# Substitutions in a nanobody against a CopC domain-containing protein

The starting design is a 121-residue nanobody modelled against the beta strands of its target, a CopC domain-containing protein.

Target: MKIKTILLGGLTVLFSTFASLAHSPMKSTSPENEAMLDAEPEMLHLNFAKPARVLKVVMTHSTADASHETRVEIPTKDAVEEMHLTPEFMGEGTYKVEWRALGEDGHVIKGDFTFDVAG

Starting design: QVQLQESGGGLVQPGGSLRLSCAASGFTFIEYFMYWVRQAPEKGLEWVSTIIDGTDTTYYADSVKGRFTVSRDNAKNTLYLQMNSLKPEDAAQYYCAKDDDEKKYSRFAYRGQGTQVTVSS

A model of the two together, with the target as the first chain:
Amino acid sequence: MKIKTILLGGLTVLFSTFASLAHSPMKSTSPENEAMLDAEPEMLHLNFAKPARVLKVVMTHSTADASHETRVEIPTKDAVEEMHLTPEFMGEGTYKVEWRALGEDGHVIKGDFTFDVAG
Amino acid sequence: QVQLQESGGGLVQPGGSLRLSCAASGFTFIEYFMYWVRQAPEKGLEWVSTIIDGTDTTYYADSVKGRFTVSRDNAKNTLYLQMNSLKPEDAAQYYCAKDDDEKKYSRFAYRGQGTQVTVSS
Repeated sequence: MKIKTILLGGLTVLFSTFASLAHSPMKSTSPENEAMLDAEPEMLHLNFAKPARVLKVVMTHSTADASHETRVEIPTKDAVEEMHLTPEFMGEGTYKVEWRALGEDGHVIKGDFTFDVAG
Repeated sequence: QVQLQESGGGLVQPGGSLRLSCAASGFTFIEYFMYWVRQAPEKGLEWVSTIIDGTDTTYYADSVKGRFTVSRDNAKNTLYLQMNSLKPEDAAQYYCAKDDDEKKYSRFAYRGQGTQVTVSS
């Protein structure tokens, strides 16, 4: 029986999904993609596989009734391996963060992640 | 359909200036990132400058920072690159490019035919 077995995060073998992530320009984020949080995070953390120049970050907060888009302030135009962003979070709901950056080789790279905040 | 037409290239002496233009059509110009990229003979594309959507925020490659200025005129759907203090290393075919919203990794597929900049004494 394969348990879903593979406990989430417990085992090497589920890296099929993680293998895809291991080849992405984004090494990790905080909150993690699809995270379920009990409270607003203190910040967004983008951790790139290689230095990148962040060009734009948009955070969309959605509830059952409404959706609000925030263009997040970018603290530096320099290429960085990681970036901490401190937007104003808007309470419970679903957040989607979309980012665009310029890699060291001049390619445009893009990605997104989501997290939920419970009331 | 997206159309981009670069112009304003030519021959200048080292230290000279040129202003490139890029006429854009087929999309809502202000809503997209626009890029200048260049290609010297037998080399790959090199990113030069970016102006992001809806703002005057600009980014530059280290090799051109302080010498080049990107701007846009949204009423005319036109992107500009003011190039000052030109060096022989700046000689290239220059292209403007539009962001490709559908791809997570892009090599500037939406670009015009280019305009040639030659720097020689």

Numbering is sequential along each chain, with no antibody scheme. All structures and effects on binding here are computed estimates, not measurements.

The target presents basic R53, K56, R71, K77, R100 and K110 alongside hydrophobic L55, L102, V108 and I109. The binder's CDR1 and CDR2 cover the region around target L55, while framework W47 rests on target R53 and L102. In CDR3, K104 and S106 form backbone hydrogen bonds with target K110 and V108.

Each variant is made from, and compared with, the best design so far, called the template.

## 1. F33H + D101A

Problem: Rate F33H + D101A as positive, negative or null for predicted affinity.

Solution: Strongly negative, most likely. In the template, binder F33 lies against target L55, K56 and R100, and binder D101 forms a salt bridge with that arginine. The variant cannot be placed reliably. Lost packing or lost charge pairing could be responsible.

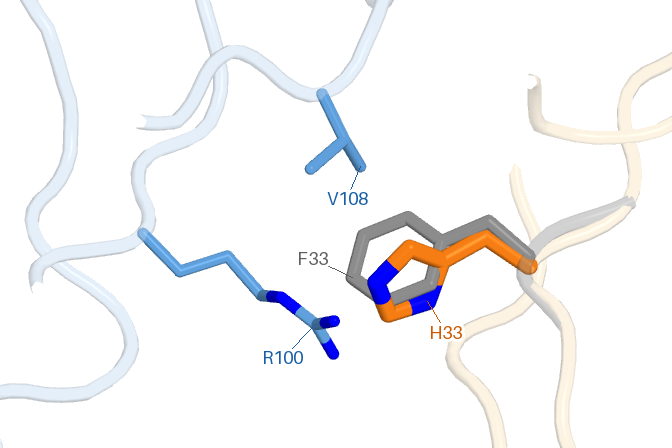
F33H near target R100 and V108, with the old binder laid onto the new pose, the old side chain gray, the new orange and target residues blue. In every panel, a dashed line is a polar contact in that particular model; the text goes by what most predictions agree on, which may be fewer bonds.

## 2. K104R + Y105E + R107G

Problem: True or false: K104R + Y105E + R107G is predicted to weaken binding.

Solution: False; predicted binding barely shifts, and the template stays. Binder positions 105 and 107 lose their hydrogen bonds to target H107, but R104 keeps the backbone pairing with target K110, and binder K103 adds a bond there. Backbone bonds need no particular side chain, which may explain the tolerance.

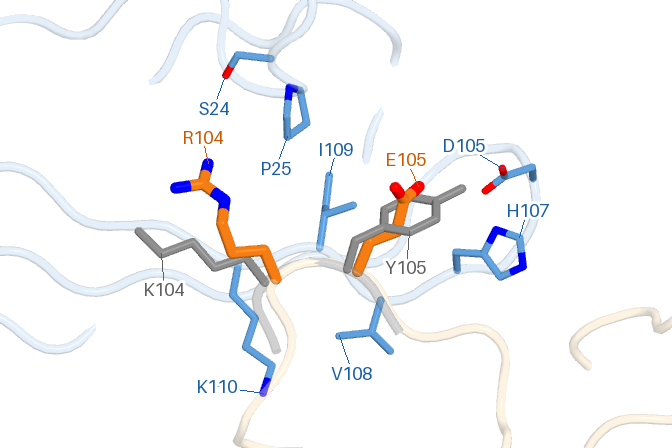
Y105E and K104R beside target H107, I109 and K110.

## 3. Y105R

Problem: What is the expected effect of Y105R on binding?

Solution: Essentially none is expected, so the template is unchanged. This CDR3 arginine still packs against target H107 and I109, exchanging a hydrogen bond to the histidine for a salt bridge with target D105. The trade appears even.

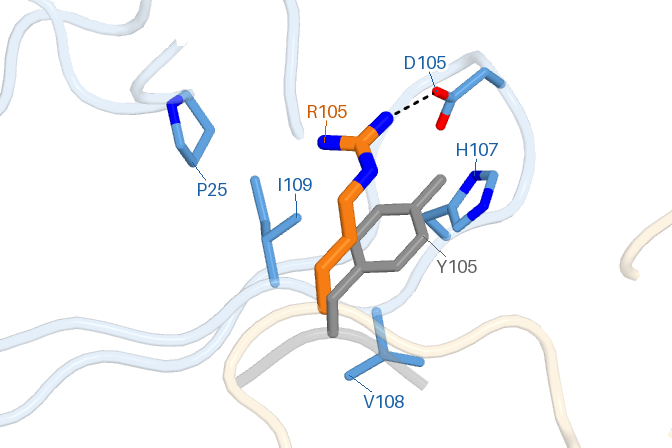
Y105R beside target D105, H107 and I109.

## 4. T58S + Y59K + Y105F

Problem: Rate T58S + Y59K + Y105F as positive, negative or null for predicted affinity.

Solution: Very negative, most likely. In CDR2, T58 bonds through its backbone to target K77, while Y59 covers target L55 and K77 and bonds to the V54 backbone. Binder Y105 hydrogen-bonds to target H107. No dependable pose emerges for the variant; lysine near basic residues is one plausible cause.

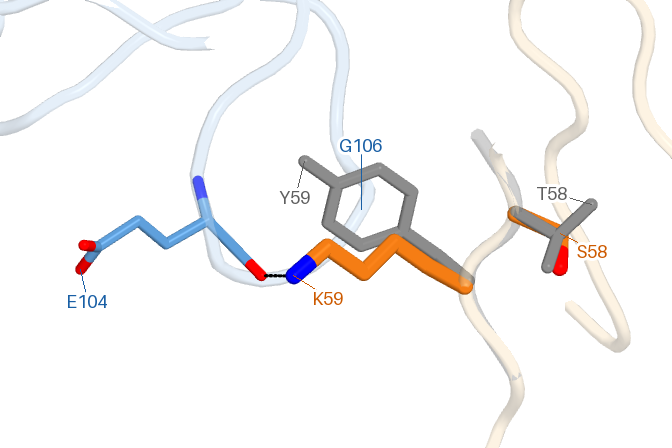
Y59K and T58S near target E104 and G106, with the old binder overlaid on the new pose.

## 5. F33E

Problem: True or false: F33E makes a weaker predicted binder.

Solution: False; it is predicted to bind more strongly and becomes the template. Where phenylalanine only packed, this CDR1 glutamate forms salt bridges with target K56 and R100. Binder Y35 and I52 take over contact with target L55, so the design seems to gain charge pairing while keeping the leucine covered.

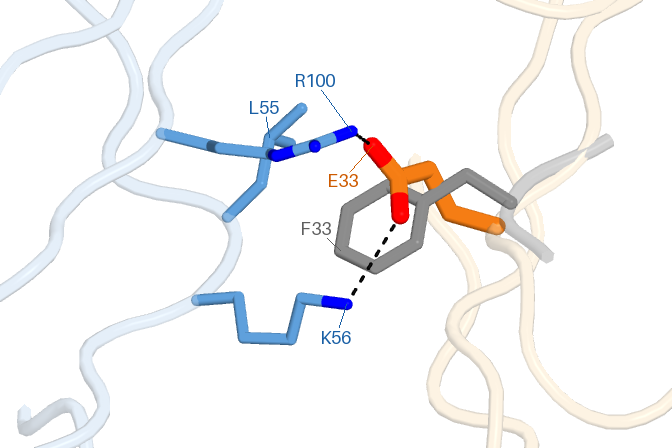
F33E beside target L55, K56 and R100.

## 6. Y59D + S106D

Problem: Briefly, how is Y59D + S106D expected to affect binding?

Solution: It is expected to diminish binding. The binder sits differently, with D59 pairing with target R53 instead of covering L55 and K77. Binder position 106 loses its backbone pairing with target V108. A new salt bridge apparently cannot repay these losses.

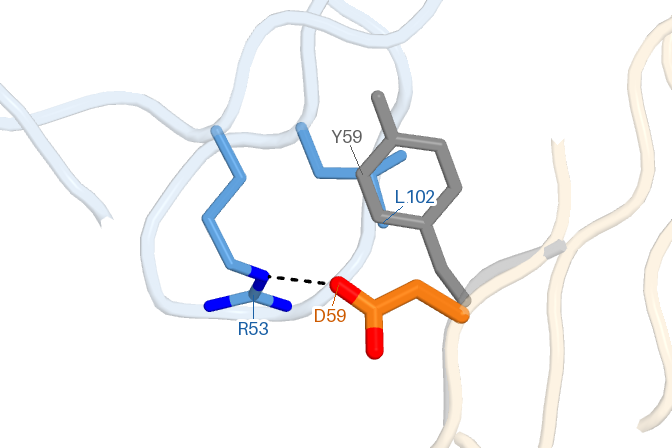
Y59D near target R53 and L102, with the old binder overlaid on the new pose.

## 7. T58A + Y105W

Problem: Rate T58A + Y105W as positive, negative or null for predicted affinity.

Solution: Negative, most likely. Binder A58 keeps the backbone bond to target K77, and W105 meets target I109 as the tyrosine did. These contacts do not explain the decline.

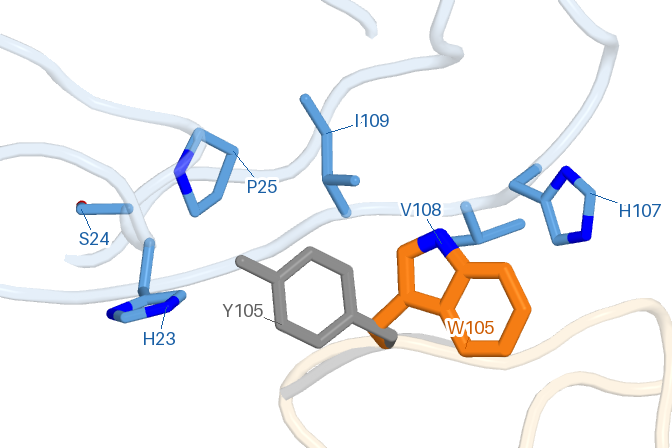
Y105W beside target P25, H107 and I109.

## 8. S106R + R107N

Problem: True or false: S106R + R107N is predicted to weaken binding.

Solution: True; predicted binding is much weaker. Binder position 106 loses its backbone pairing with target V108, and position 107 shifts from target H107 to V108. Binder D99 also loses its salt bridge to target K110, and Y59 its bond to target V54. Disturbing this CDR3 stretch seems to loosen the wider interface.

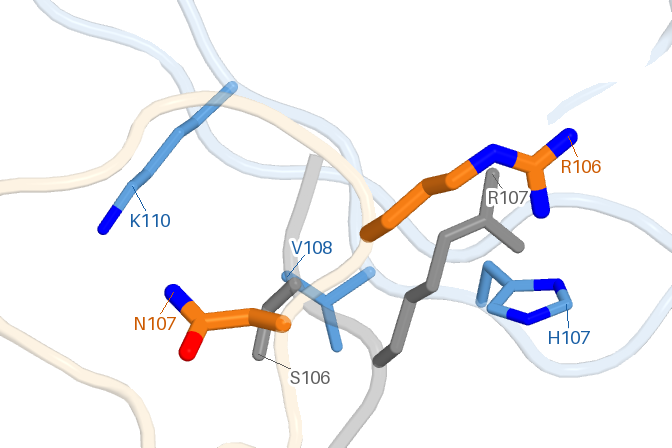
S106R and R107N beside target H107, V108 and K110.

## 9. D53E + K104H

Problem: What effect on binding is expected from D53E + K104H?

Solution: Binding is expected to diminish. In CDR2, the longer E53 keeps salt bridges with target K56 and R71 but loses the backbone bond to R71. Binder H104 retains its backbone pairing and reaches target P25. Other contacts come and go, leaving the cause uncertain.

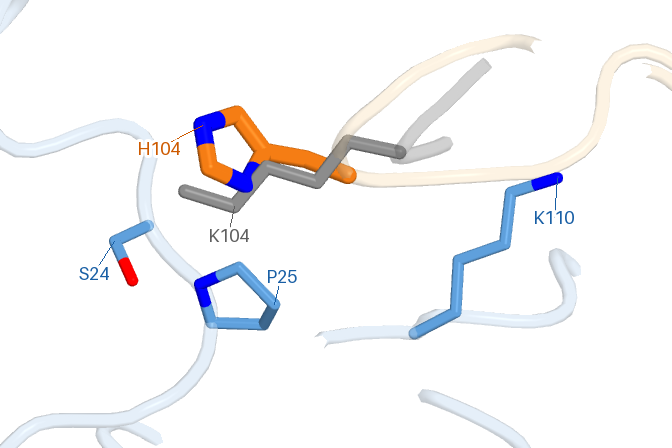
K104H beside target S24, P25 and K110.

## 10. Y59F + D101E + R107K

Problem: Rate Y59F + D101E + R107K as positive, negative or null for predicted affinity.

Solution: Positive, most likely, and all three enter the template. Binder F59 gives up the hydrogen bond to target V54 but adds packing against target R53. Binder D101 only grazed target K110, whereas the longer E101 forms a salt bridge with target R100. Binder K107 stays against target H107. Extra reach may help, though no substitution is isolated.

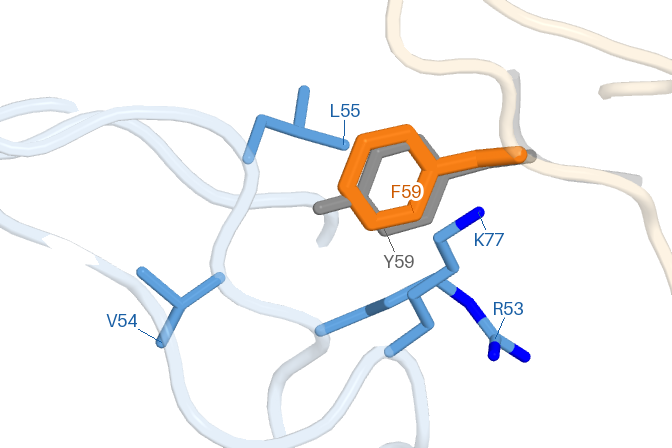
Y59F beside target R53, V54, L55 and K77.

## 11. K107L

Problem: True or false: K107L lowers predicted affinity.

Solution: True, predicted affinity falls. Both lysine and leucine rest against target H107 from CDR3, so the contacts offer no clear reason.

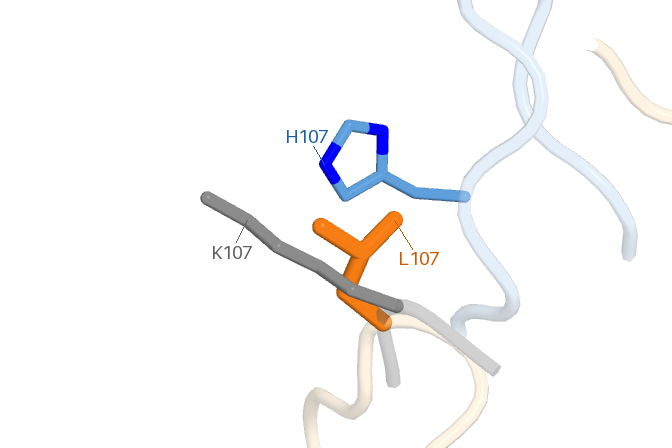
K107L beside target H107.

## 12. Y105V

Problem: What is Y105V expected to do to binding?

Solution: Little or nothing is expected, and the template keeps tyrosine. Valine maintains the packing against target I109, suggesting that this contact needs no aromatic ring.

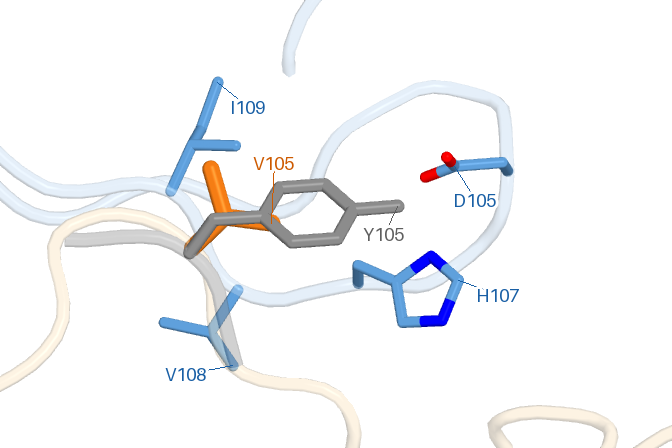
Y105V beside target D105, H107 and I109.

## 13. I52R + F59L + D99K

Problem: Rate I52R + F59L + D99K as positive, negative or null for predicted affinity.

Solution: Sharply negative, most likely. Template I52 and F59 cover target L55, while D99 pairs with target R100 and K110. The variant finds no trustworthy placement. Adding positive charges against this basic surface probably causes repulsion, and losing the ring may contribute.

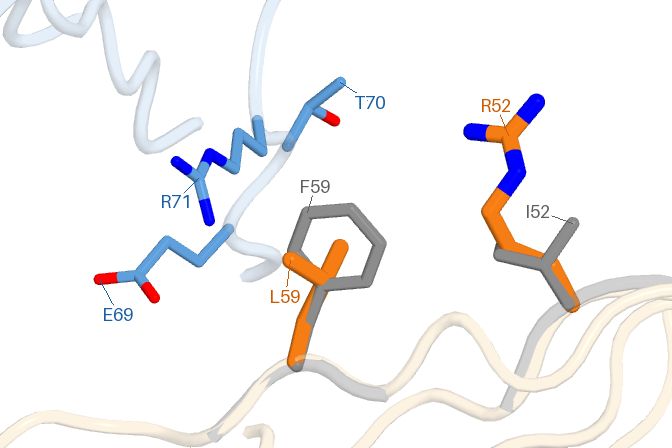
F59L and I52R near target E69, T70 and R71, with the old binder overlaid on the new pose.

## 14. E101W

Problem: True or false: E101W makes a weaker predicted binder.

Solution: True, it is predicted to be far weaker. Tryptophan packs against target R100 but cannot replace the salt bridge, and binder D99 loses contact with target V108. This CDR3 site apparently suits an acid much better than a bulky ring.

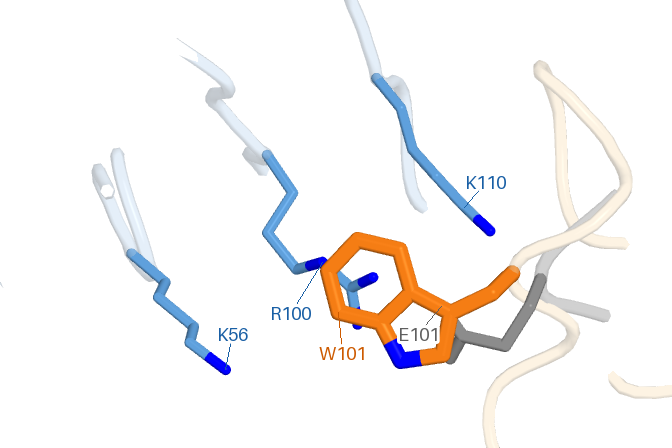
E101W beside target K56, R100 and K110.

## 15. I30N + Y105R

Problem: What is the expected effect of I30N + Y105R on binding?

Solution: It is expected to enhance binding, and both join the template. Binder R105 keeps contact with target I109, adding packing against H107 and a salt bridge with target D105. CDR1 position 30 makes no lasting contact before or after. Because Y105R alone was neutral in variant 3, the gain may depend on I30N or the intervening substitutions.

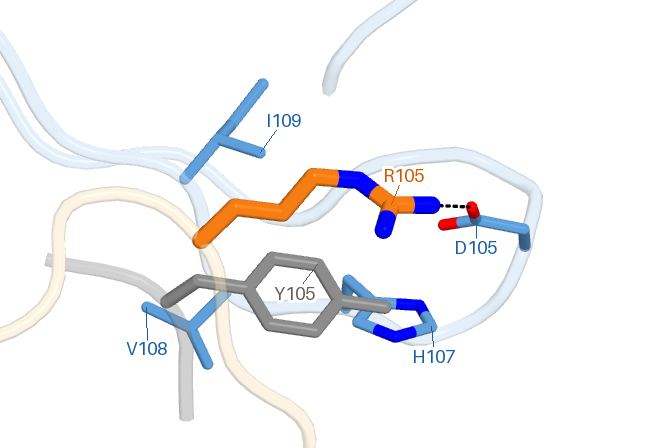
Y105R beside target D105, H107, V108 and I109.

## 16. T57V + E101D + F108S

Problem: Rate T57V + E101D + F108S as positive, negative or null for predicted affinity.

Solution: Heavily negative, most likely. The binder's shorter D101 loses the salt bridge to target R100, and S108 abandons the ring's packing against target V108. Either loss could matter. Binder position 57 only brushes target K77 in both designs.

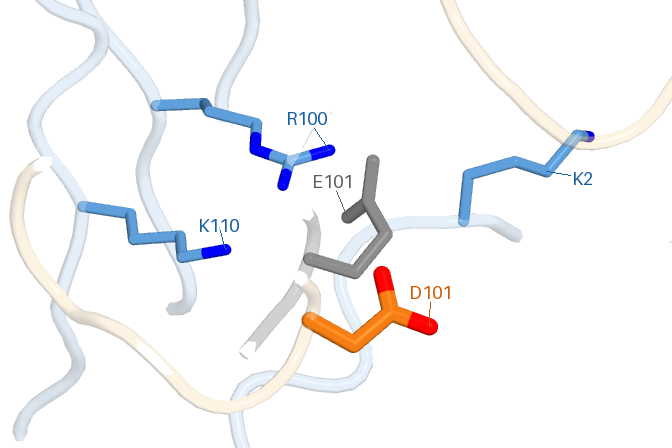
E101D beside target K2, R100 and K110.

## 17. I52V + F59Y + F108Y

Problem: True or false: I52V + F59Y + F108Y is predicted to weaken binding.

Solution: True, modelled binding weakens. Binder Y59 and Y108 gain hydrogen bonds to the target backbone at V54 and G106, but Y59 no longer packs against target R53. Binder V52 still meets target L55. The new bonds may not offset the cost of stripping water from the hydroxyls.

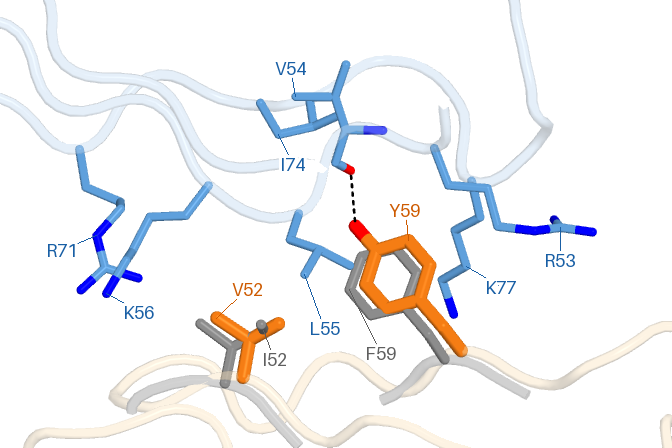
F59Y and I52V beside target R53, V54, L55 and K56.

## 18. I52P + K104Y

Problem: Briefly, how is I52P + K104Y expected to affect binding?

Solution: It is expected to diminish binding greatly. Binder P52 leaves target L55, and neighboring D53 loses its backbone bond to target R71, perhaps because proline reshapes CDR2. Binder Y104 reaches target P25 but forfeits a salt bridge with target D112. Binder E101 also loses its bridge to target R100.

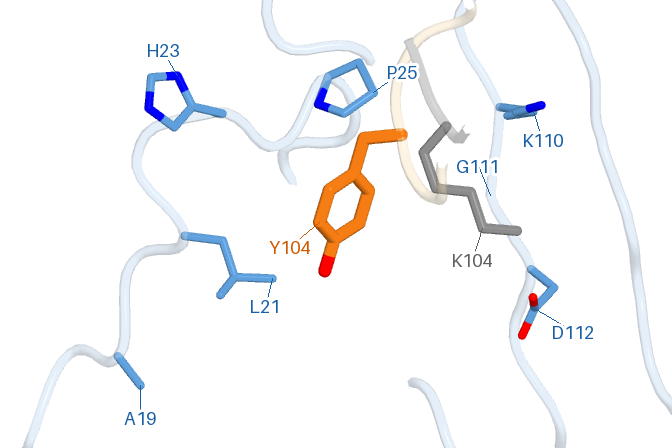
K104Y beside target P25, K110 and D112.

## What this target wants

The best design carries I30N + F33E + Y59F + D101E + Y105R + R107K. Its interface is confidently modelled, and its predicted binding is far better than the starting design's.

Final design: QVQLQESGGGLVQPGGSLRLSCAASGFTFNEYEMYWVRQAPEKGLEWVSTIIDGTDTTFYADSVKGRFTVSRDNAKNTLYLQMNSLKPEDAAQYYCAKDDEEKKRSKFAYRGQGTQVTVSS

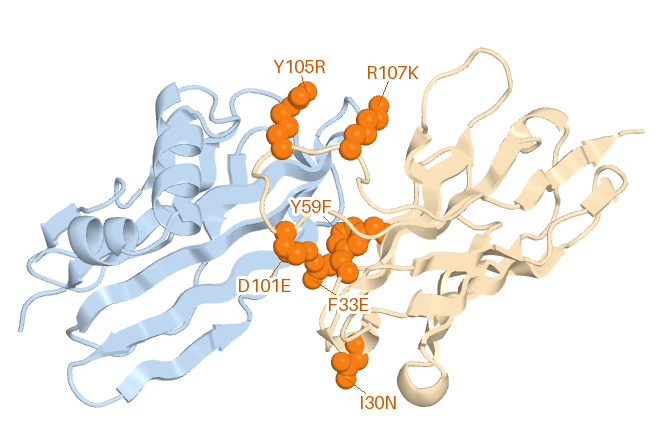
The final complex, with the target pale blue, the binder pale orange and side chains that differ from the start as orange spheres.

The predictions favor acids facing the target's basic residues: binder E33 against K56 and R100, binder D53 against K56 and R71, binder D99 against K110, and binder E101 against R100. Single substitutions support the glutamates at 33 and 101 most directly.

They also favor hydrophobic cover, with binder I52 and F59 on target L55, F108 on target V108, and Y35 on both. CDR3 does best with its backbone pairing at K104 and S106 intact. Positive charge fits locally, where binder K104 and R105 meet target D112 and D105, although binder position 105 tolerates several side chains.

The predictions argue against new positive charges at binder 52, 59 or 99, proline at 52, tryptophan at 101, leucine at 107, and replacing S106 or F108. Of these, only E101W and K107L are tested alone; the rest are inferences from combined substitutions.